Nanobody variants against a Deinococcus DUF1349 domain-containing protein

This site on the Deinococcus DUF1349 domain-containing protein posed a mixed chemical problem. Acidic and basic side chains lay close together beside small nonpolar residues and exposed backbone, and a binder had to cover them without leaving buried polar groups unpaired.

Target sequence: MSQSWSAFEWHAEPQSWAAHTDGTLDVVTAKGGDFWRVTQYGFTHDDGHAFLRDAPDEFTASVRVSGEYAELYDQAGLMLRANERHWCKVGVEYVGRQQWSAVVTHDKSDWSVQPAEAHAEVTFRMIRRDDALILHARATDRERWTLLRVAPFPPDLGARVGILAGSPGRAGFRVHFHDFQLAGPDRRPLHELGEP

Starting nanobody (VHH) sequence: EVQLVESGGGVVQPGGSLRLSCAASGFTSEILDMYWYRQAAGIERELIASIILAGDTRYVDSVKGRFTISRDNSENTMYLQMNSLRAEDTGLYYCTAESFSGGGGYSPLEVYWGQGTLVTVSS

Backbone model:
Amino acid sequence: MSQSWSAFEWHAEPQSWAAHTDGTLDVVTAKGGDFWRVTQYGFTHDDGHAFLRDAPDEFTASVRVSGEYAELYDQAGLMLRANERHWCKVGVEYVGRQQWSAVVTHDKSDWSVQPAEAHAEVTFRMIRRDDALILHARATDRERWTLLRVAPFPPDLGARVGILAGSPGRAGFRVHFHDFQLAGPDRRPLHELGEP
Amino acid sequence: EVQLVESGGGVVQPGGSLRLSCAASGFTSEILDMYWYRQAAGIERELIASIILAGDTRYVDSVKGRFTISRDNSENTMYLQMNSLRAEDTGLYYCTAESFSGGGGYSPLEVYWGQGTLVTVSS
């Protein structure tokens, strides 16, 4: 069951956007903007576009995303943000080809990547439970989820959840989000979470 | 049975005040975000104020500075203090609440609505 966008607010509003009554969100990015903190490069960026609502302490969130990826680090997916020092992004990231990327930040960013085939749409899922984030992707409505990452996230730290889009090297990156869902935390054992 | 019951509506002169209440009952899970909507005759419902479980609030521009939303989580009750009322504030006021309300492993976020309480601002 899709979540209404009326409860969401922009962090760094994009060049243009539209929320539709069928639950679709269309985004056209402004030039620049990203989320990264210190690791390897020394710089900090906290100016990517994110459309966020207040999150419960534990939850399962998912979204189906498609984008016109074409330039280095065009990115789109899910975002959990407590503040500038504690956040997580998971999504498609373009590096000449699509890859599935997760960045978990606790003062400094920790980045993991997985090669991915180019897909028209990818669904990402984030489960926040106990002391962890559990991140999955599922391409083209496959039945099984691919586990991307299990990462720490402080259980008492209030945060907001939603989507992100970014195009550090250009303006006009077009992204479409569908079927954003927010539900209670999936409590199945980790090895069973791959099932639908 | 989940219920949201609004009260406190009535007839008031321009510049006057009213305090609306929304009593929630029958929820089996924690009540998350709560909202006030209003609907004037012939117009779509509009969201006017929100309050999250932690107490943070948001307002649309047309009511900001005049209306104050609050909640008492121990009583599962939300309030809307409406000051400096204007004729254009006339309408049916609805309270809504969000909660995870499924059984078993999957518990989608559900939105519940009250029946509304009428506010009429006229001289």
């Amino acid at each position: 069951m899709s979540q209404s966008w009326s409860a969401f607010e922009w962090h760094a509003e994009p060049q243009s956007w539209a929320a539709h009554t069928d639950g679709t969100l269309d985004v056209v990015t402004a030039k620049g903007g990203d989320f990264w903190r210190v690791t390897q490069y020394g710089f900090t960026h906290d100016d990517g576009h994110a459309f966020l609502r207040d999150a419960p302490d534990e939850f399962t969130a998912s979204v189906r995303v498609s984008g016109e990826y074409a330039e280095l680090y065009d990115q789109a997916g899910l975002m959990l943000r407590a503040n500038e020092r504690h956040w997580c992004k998971v999504g498609v990231e373009y590096v000449g080809r699509q890859q599935w990327s997760a960045v978990v930040t606790h003062d400094k960013s920790d980045w993991s990547v997985q090669p991915a085939e180019a897909h028209a749409e990818v669904t990402f899922r984030m489960i926040r439970r106990d002391d962890a984030l559990i991140l999955h992707a599922r391409a083209t409505d496959r039945e099984r989820w691919t586990l991307l990452r299990v990462a720490p996230f402080p259980p008492d730290l209030g945060a907001r959840v939603g989507i992100l889009a970014g195009s550090p090297g250009r303006a006009g990156f077009r992204v479409h989000f569908h079927d954003f869902q927010l539900a209670g935390p999936d409590r199945r054992p980790l090895h069973e979470l791959g099932e639908p | 049975e989940v219920q949201l019951v609004e009260s406190g509506g009535g007839v008031v002169q321009p510049g006057g005040s009213l305090r609306l209440s929304c009593a929630a009952s029958g929820f089996t899970s924690e009540i998350l975000d709560m909202y006030w909507y209003r609907q004037a005759a012939g117009i779509e419902r509009e969201l006017i104020a929100s309050i999250i479980l932690a107490g943070d609030t948001r307002y649309v521009d047309s009511v900001k500075g005049r209306f104050t939303i609050s909640r008492d989580n121990s009583e599962n009750t939300m309030y809307l203090q409406m000051n400096s009322l204007r004729a254009e504030d006339t309408g049916l006021y609805y309270c809504t609440a969000e909660s995870f309300s499924g059984g078993g492993g999957y518990s989608p976020l559900e939105v519940y609505w009250g029946q509304g309480t009428l506010v009429t601002v006229s001289s």

All structures and binding outcomes here were estimated by computation, and none was measured. Numbering is sequential along each chain and follows no antibody scheme.

At the start, binder Asp33 and Glu98 formed salt bridges with target Arg53, while binder Ile52 and Arg58 met target Asp54. In CDR3, Phe100, Tyr106, Ser107 and Leu109 lay along target residues Gln181 to Gly184. Each design was compared with the parent sequence, meaning the best design so far, and only improvements were carried forward.

1. The edit p.Gly105Tyr was evaluated for its effect on binding, and the predicted call was strongly favorable. Glycine in CDR3 had only grazed target Pro185, whereas tyrosine rested against target Asp186 and Arg188 and hydrogen-bonded to the Pro196 backbone. The ring probably helped by covering unused surface. This design became the parent sequence.

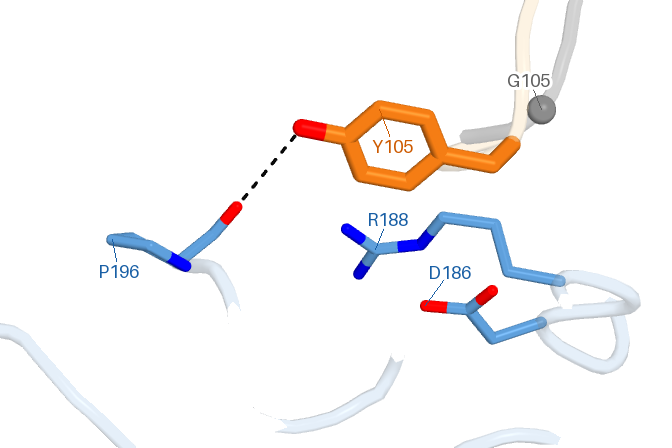
The edit p.Gly105Tyr is shown with the old residue in gray, the new one in orange, and target Asp186, Arg188 and Pro196 in blue. Throughout, dashed lines are the polar contacts of just the one model drawn; only those that persist from model to model count as bonds in the text.

2. Due to p.Arg58Thr/p.Phe100Ile, the predicted interaction was severely undermined. Arg58 in CDR2 had formed salt bridges with target Glu9 and Asp54, and Phe100 had covered target Pro56, Ala183 and Gly184. The variant could not be placed reliably, and the lost charge, the lost ring or both may have been responsible.

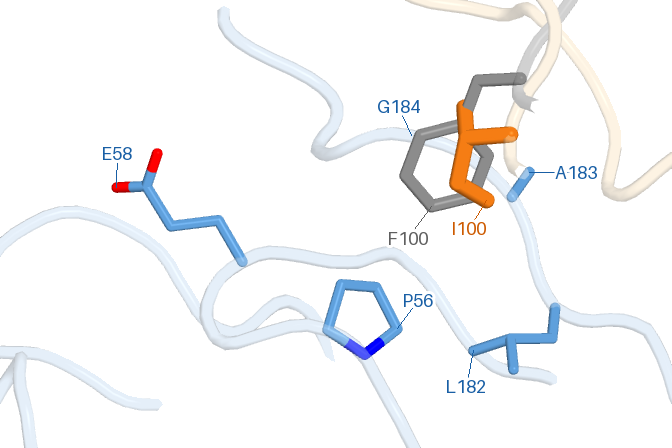
The edit p.Phe100Ile is shown with target Pro56, Leu182, Ala183 and Gly184.

3. For p.Tyr105Pro, the computed binding verdict was strongly unfavorable. No dependable pose emerged. Proline removed the ring that had met target Asp186 and Arg188, and it may also have constrained the CDR3 backbone.

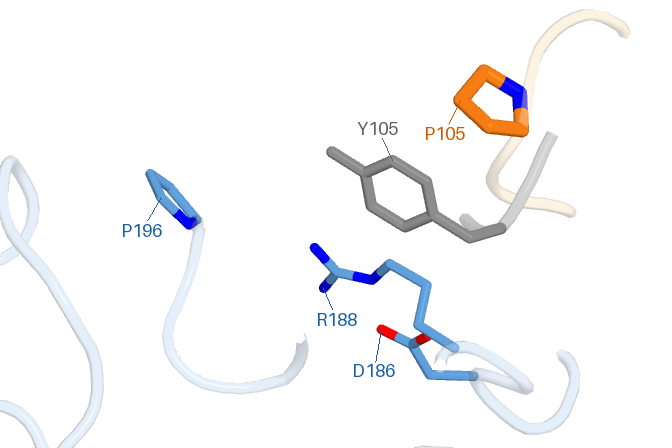
The edit p.Tyr105Pro is shown with target Asp186, Arg188 and Pro196.

4. The edit p.Asp56Ser was evaluated, and its predicted effect on binding was neutral. Neither residue at this CDR2 position kept a steady contact with the target. Binder Arg58 newly leaned on target Arg160 without evident benefit, and the parent sequence stayed.

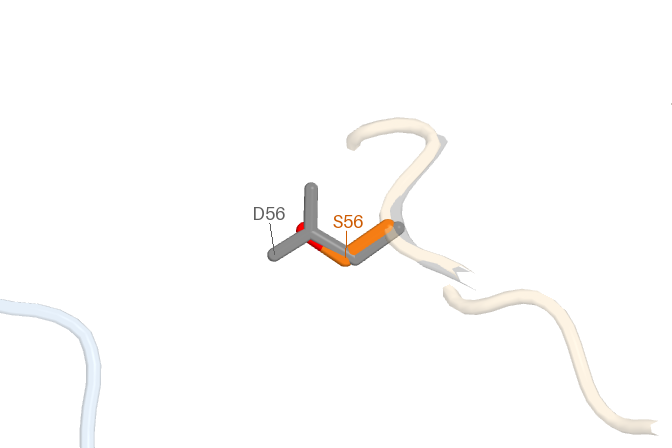
The edit p.Asp56Ser is shown, with no target residue near enough to draw.

5. Due to p.Arg58Asp/p.Ser107Tyr, the modelled interaction was undermined. Binder Asp58 gave up the salt bridges and put a negative charge near target Glu9. Binder Tyr107 kept the backbone hydrogen bond with target Gly184 and added contacts with Pro185. Charge repulsion was a plausible cause, although neither edit was tested alone.

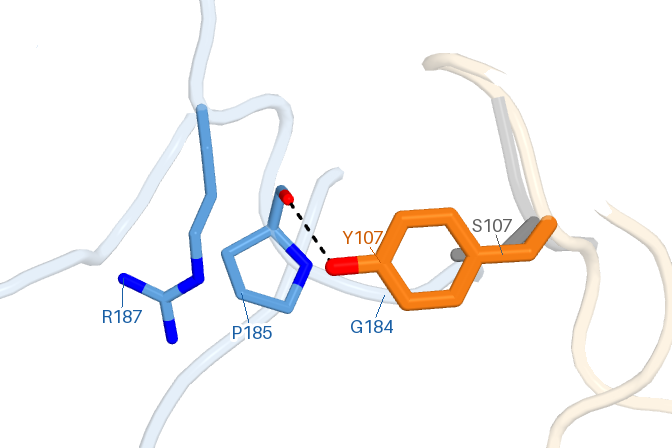
The edit p.Ser107Tyr is shown with target Gly184, Pro185 and Arg187.

6. For p.Phe100Tyr, the predicted binding verdict was strongly unfavorable. One added hydroxyl left the complex without a trustworthy pose. The patch formed by target Pro56, Ala183 and Gly184 may have offered it neither room nor a hydrogen-bond partner.

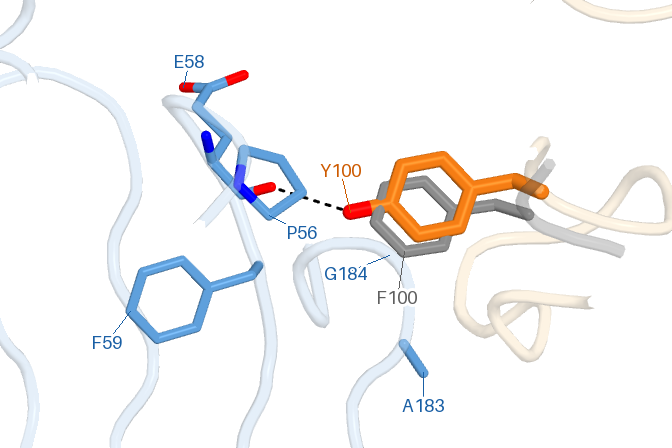
The edit p.Phe100Tyr is shown with target Pro56, Glu58, Phe59, Ala183 and Gly184.

7. The edit p.Ile52Arg was evaluated for its effect on binding, and the computed call was favorable. Like isoleucine, arginine in CDR2 lay against target Asp54, but it also formed a salt bridge with Glu9 and a hydrogen bond to the Ala7 backbone. Binder Leu32, Ala54 and Phe100 gained contacts with target Pro56, Asp54 and Leu182, respectively. These gains apparently outweighed the nearby positive charge of target Arg160 and the loss of bonds from binder Tyr37 and Arg58 to target Ser6 and Asp54. This design became the parent sequence.

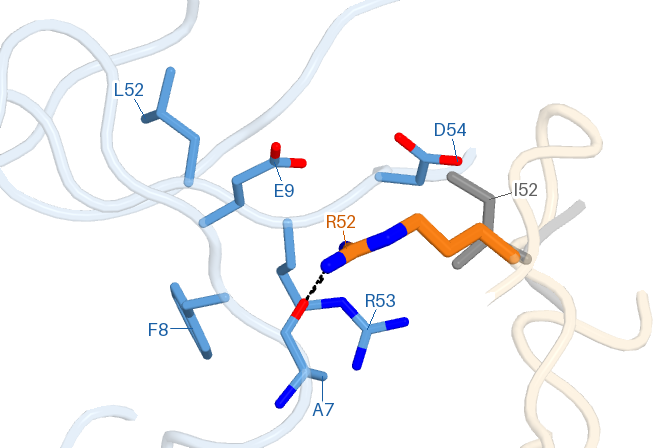
The edit p.Ile52Arg is shown with target Ala7, Glu9 and Asp54, the old binder overlaid on the new pose.

8. Due to p.Ala54Asn, the predicted interaction was undermined. The backbone of Ala54 in CDR2 had hydrogen-bonded to target Asp54, whereas asparagine held no lasting contact. The pose shifted, parting binder Leu32 from target Pro56 although binder Arg58 regained target Asp54. The larger side chain may not have fitted the earlier arrangement.

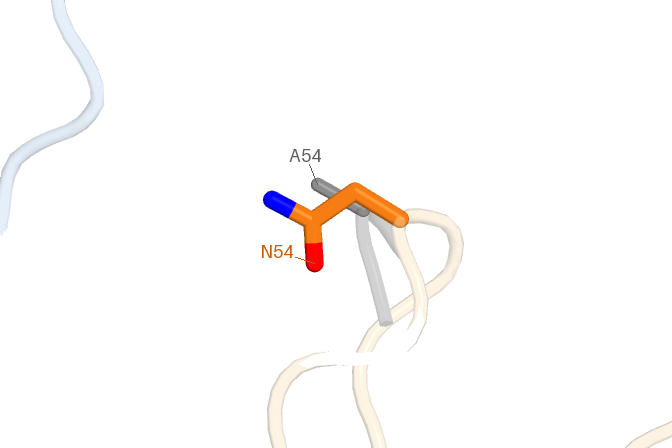
The edit p.Ala54Asn is shown with the old binder overlaid on the new pose and no target residue near enough to draw.

9. For p.Ser107Thr, the computed binding verdict was unfavorable. Both residues made the same hydrogen bonds to the backbone of target Gly184, so the contacts did not explain the decline.

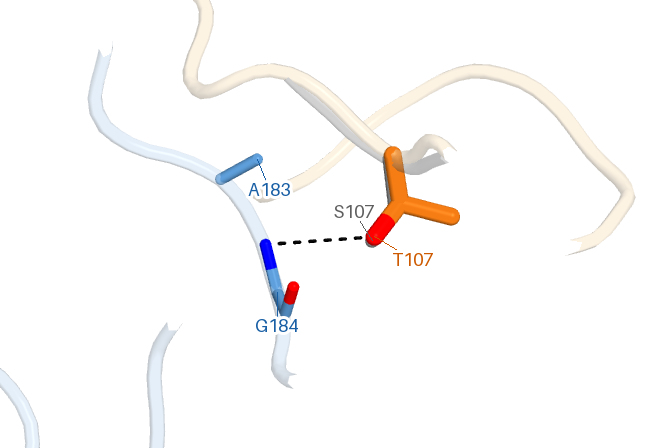
The edit p.Ser107Thr is shown with target Ala183 and Gly184.

10. The edit p.Leu109Glu was evaluated, and its predicted effect on binding was strongly unfavorable. Leucine had joined target Leu182 through both packing and a backbone-to-backbone hydrogen bond. Glutamate gave no reliable pose, perhaps because a charge is costly to bury against a nonpolar side chain.

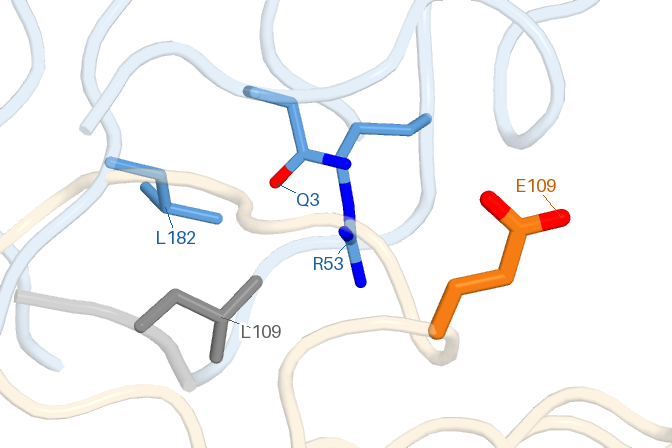
The edit p.Leu109Glu is shown on the earlier design's pose with target Gln3, Arg53 and Leu182.

11. With p.Glu30His, the modelled interaction was undisturbed. Either residue at this CDR1 position only brushed target Pro56 and Asp57, which suggested a peripheral role. The parent sequence was kept.

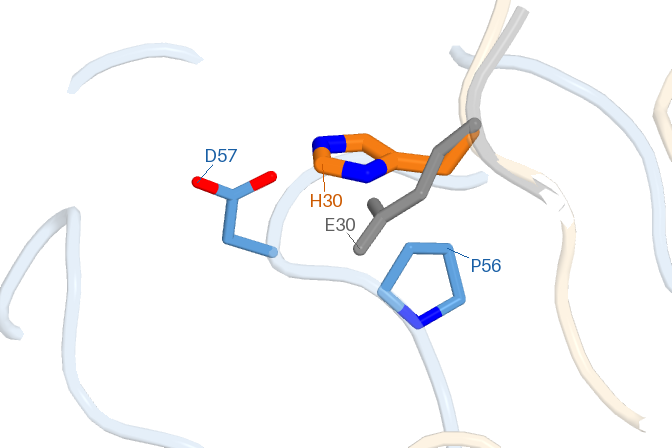
The edit p.Glu30His is shown with target Pro56 and Asp57.

12. For p.Ser107Tyr/p.Pro108Asp, the predicted binding verdict was strongly unfavorable. Serine had bonded to target Gly184, while proline had scarcely reached target Leu182 and Ala183. The variant's placement was uncertain. Losing proline may have loosened CDR3, but its effect could not be separated from that of the tyrosine.

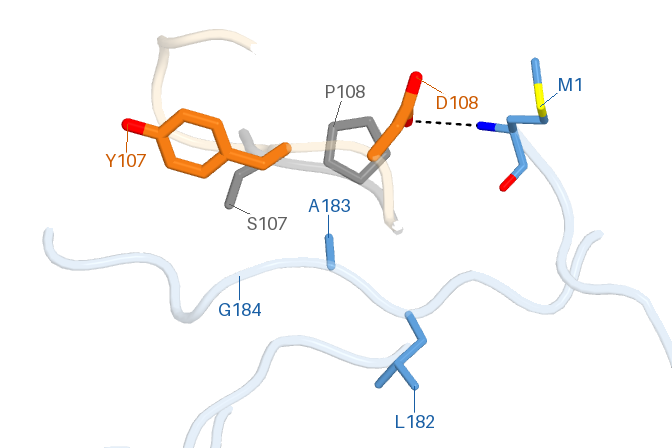
The edits p.Ser107Tyr/p.Pro108Asp are shown with target Leu182, Ala183 and Gly184.

13. The edit p.Leu53His was evaluated for its effect on binding, and the computed call was strongly unfavorable. Leucine in CDR2 had sat against target Pro56, whereas histidine found no stable partner. Binder Arg52 and Ala54 also lost their hydrogen bonds to target Ala7 and Asp54, and a new salt bridge from Arg52 to Asp54 did not compensate. The nonpolar contact probably helped seat the loop.

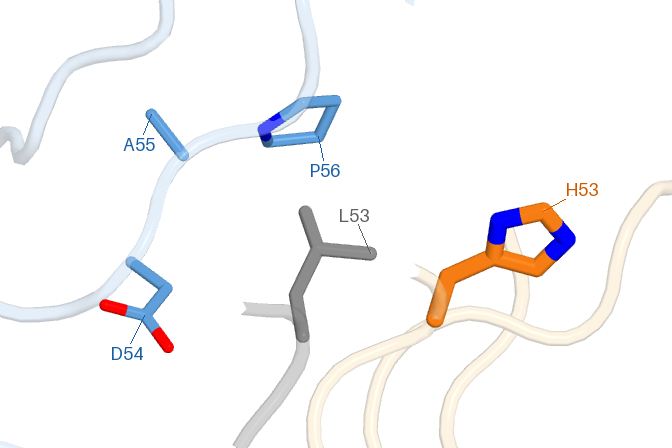
The edit p.Leu53His is shown with target Asp54, Ala55 and Pro56.

14. Due to p.Leu109Trp, the predicted interaction was severely undermined. Where leucine had fitted against target Leu182, tryptophan yielded no credible pose. Together with the glutamate result, this suggested that size mattered here as well as nonpolar character.

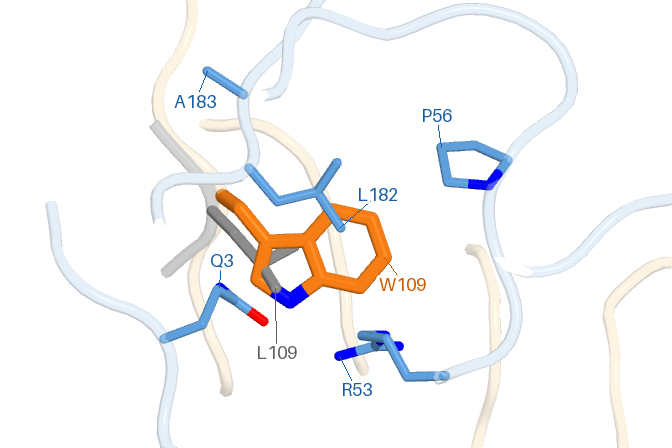
The edit p.Leu109Trp is shown with target Gln3, Arg53, Pro56 and Leu182.

15. For p.Tyr105Leu, the computed binding verdict was strongly unfavorable. The variant could not be positioned with confidence. Glycine, proline and leucine had all fallen well short of tyrosine, whose flat ring and polar tip probably better suited target Asp186 and Arg188.

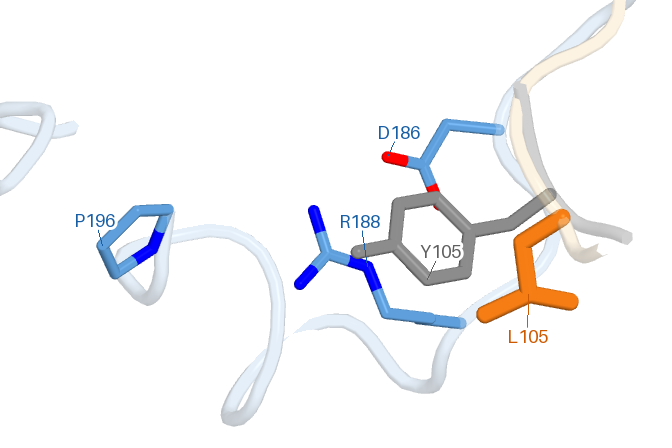
The edit p.Tyr105Leu is shown with target Asp186, Arg188 and Pro196.

16. The edits p.Arg52Phe/p.Asp56Ser were evaluated, and their predicted effect on binding was favorable. Binder Phe52 rested on target Ala7, binder Leu53 gained target Ala55, and binder Ser56 made no steady contact. In the parent sequence, Arg52 had paired with target Glu9 while lying near target Arg160, and Asp56 had done the reverse. Trading this mix of attraction and repulsion for packing may have helped. Although p.Asp56Ser had been neutral in design 4, Asp56 had lacked these contacts then, so neither edit could take sole credit. Both were kept.

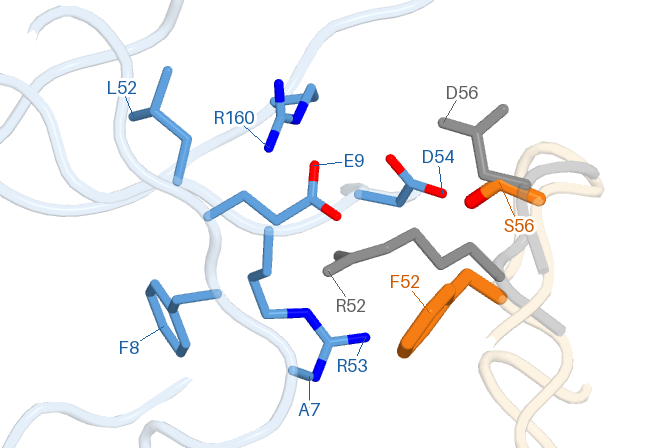
The edits p.Arg52Phe/p.Asp56Ser are shown with target Ala7, Glu9, Asp54 and Arg160.

Design 16 was the best overall. It carried p.Ile52Phe/p.Asp56Ser/p.Gly105Tyr relative to the start and ranked far above it in predicted binding, with a confidently modelled interface.

Final sequence: EVQLVESGGGVVQPGGSLRLSCAASGFTSEILDMYWYRQAAGIERELIASIFLAGSTRYVDSVKGRFTISRDNSENTMYLQMNSLRAEDTGLYYCTAESFSGGGYYSPLEVYWGQGTLVTVSS

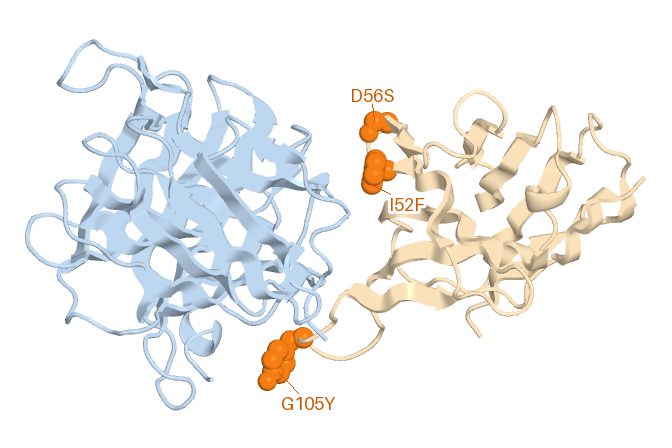
The whole final complex is shown with the target in pale blue, the binder in pale orange, and side chains that differ from the start as orange spheres.

For this target, the predictions favored a CDR3 with tyrosine at 105 against target Asp186 and Arg188, phenylalanine at 100 over target Pro56 and Leu182 to Gly184, and serine at 107 and leucine at 109 bonded to the target backbone. In CDR2 they favored a side chain at 52 large enough to reach target Ala7, best as phenylalanine alongside Ser56, with nonpolar leucine at 53 and small alanine at 54. The best design kept salt bridges from binder Arg58 to target Glu9 and from binder Asp33 and Glu98 to target Arg53, although none was tested in isolation.

The predictions disfavored a hydroxyl on the ring at binder position 100, the nonaromatic residues tried at 105, threonine at 107, glutamate or bulky tryptophan at 109, histidine at 53 and asparagine at 54. On weaker evidence, they also argued against an acid at 58.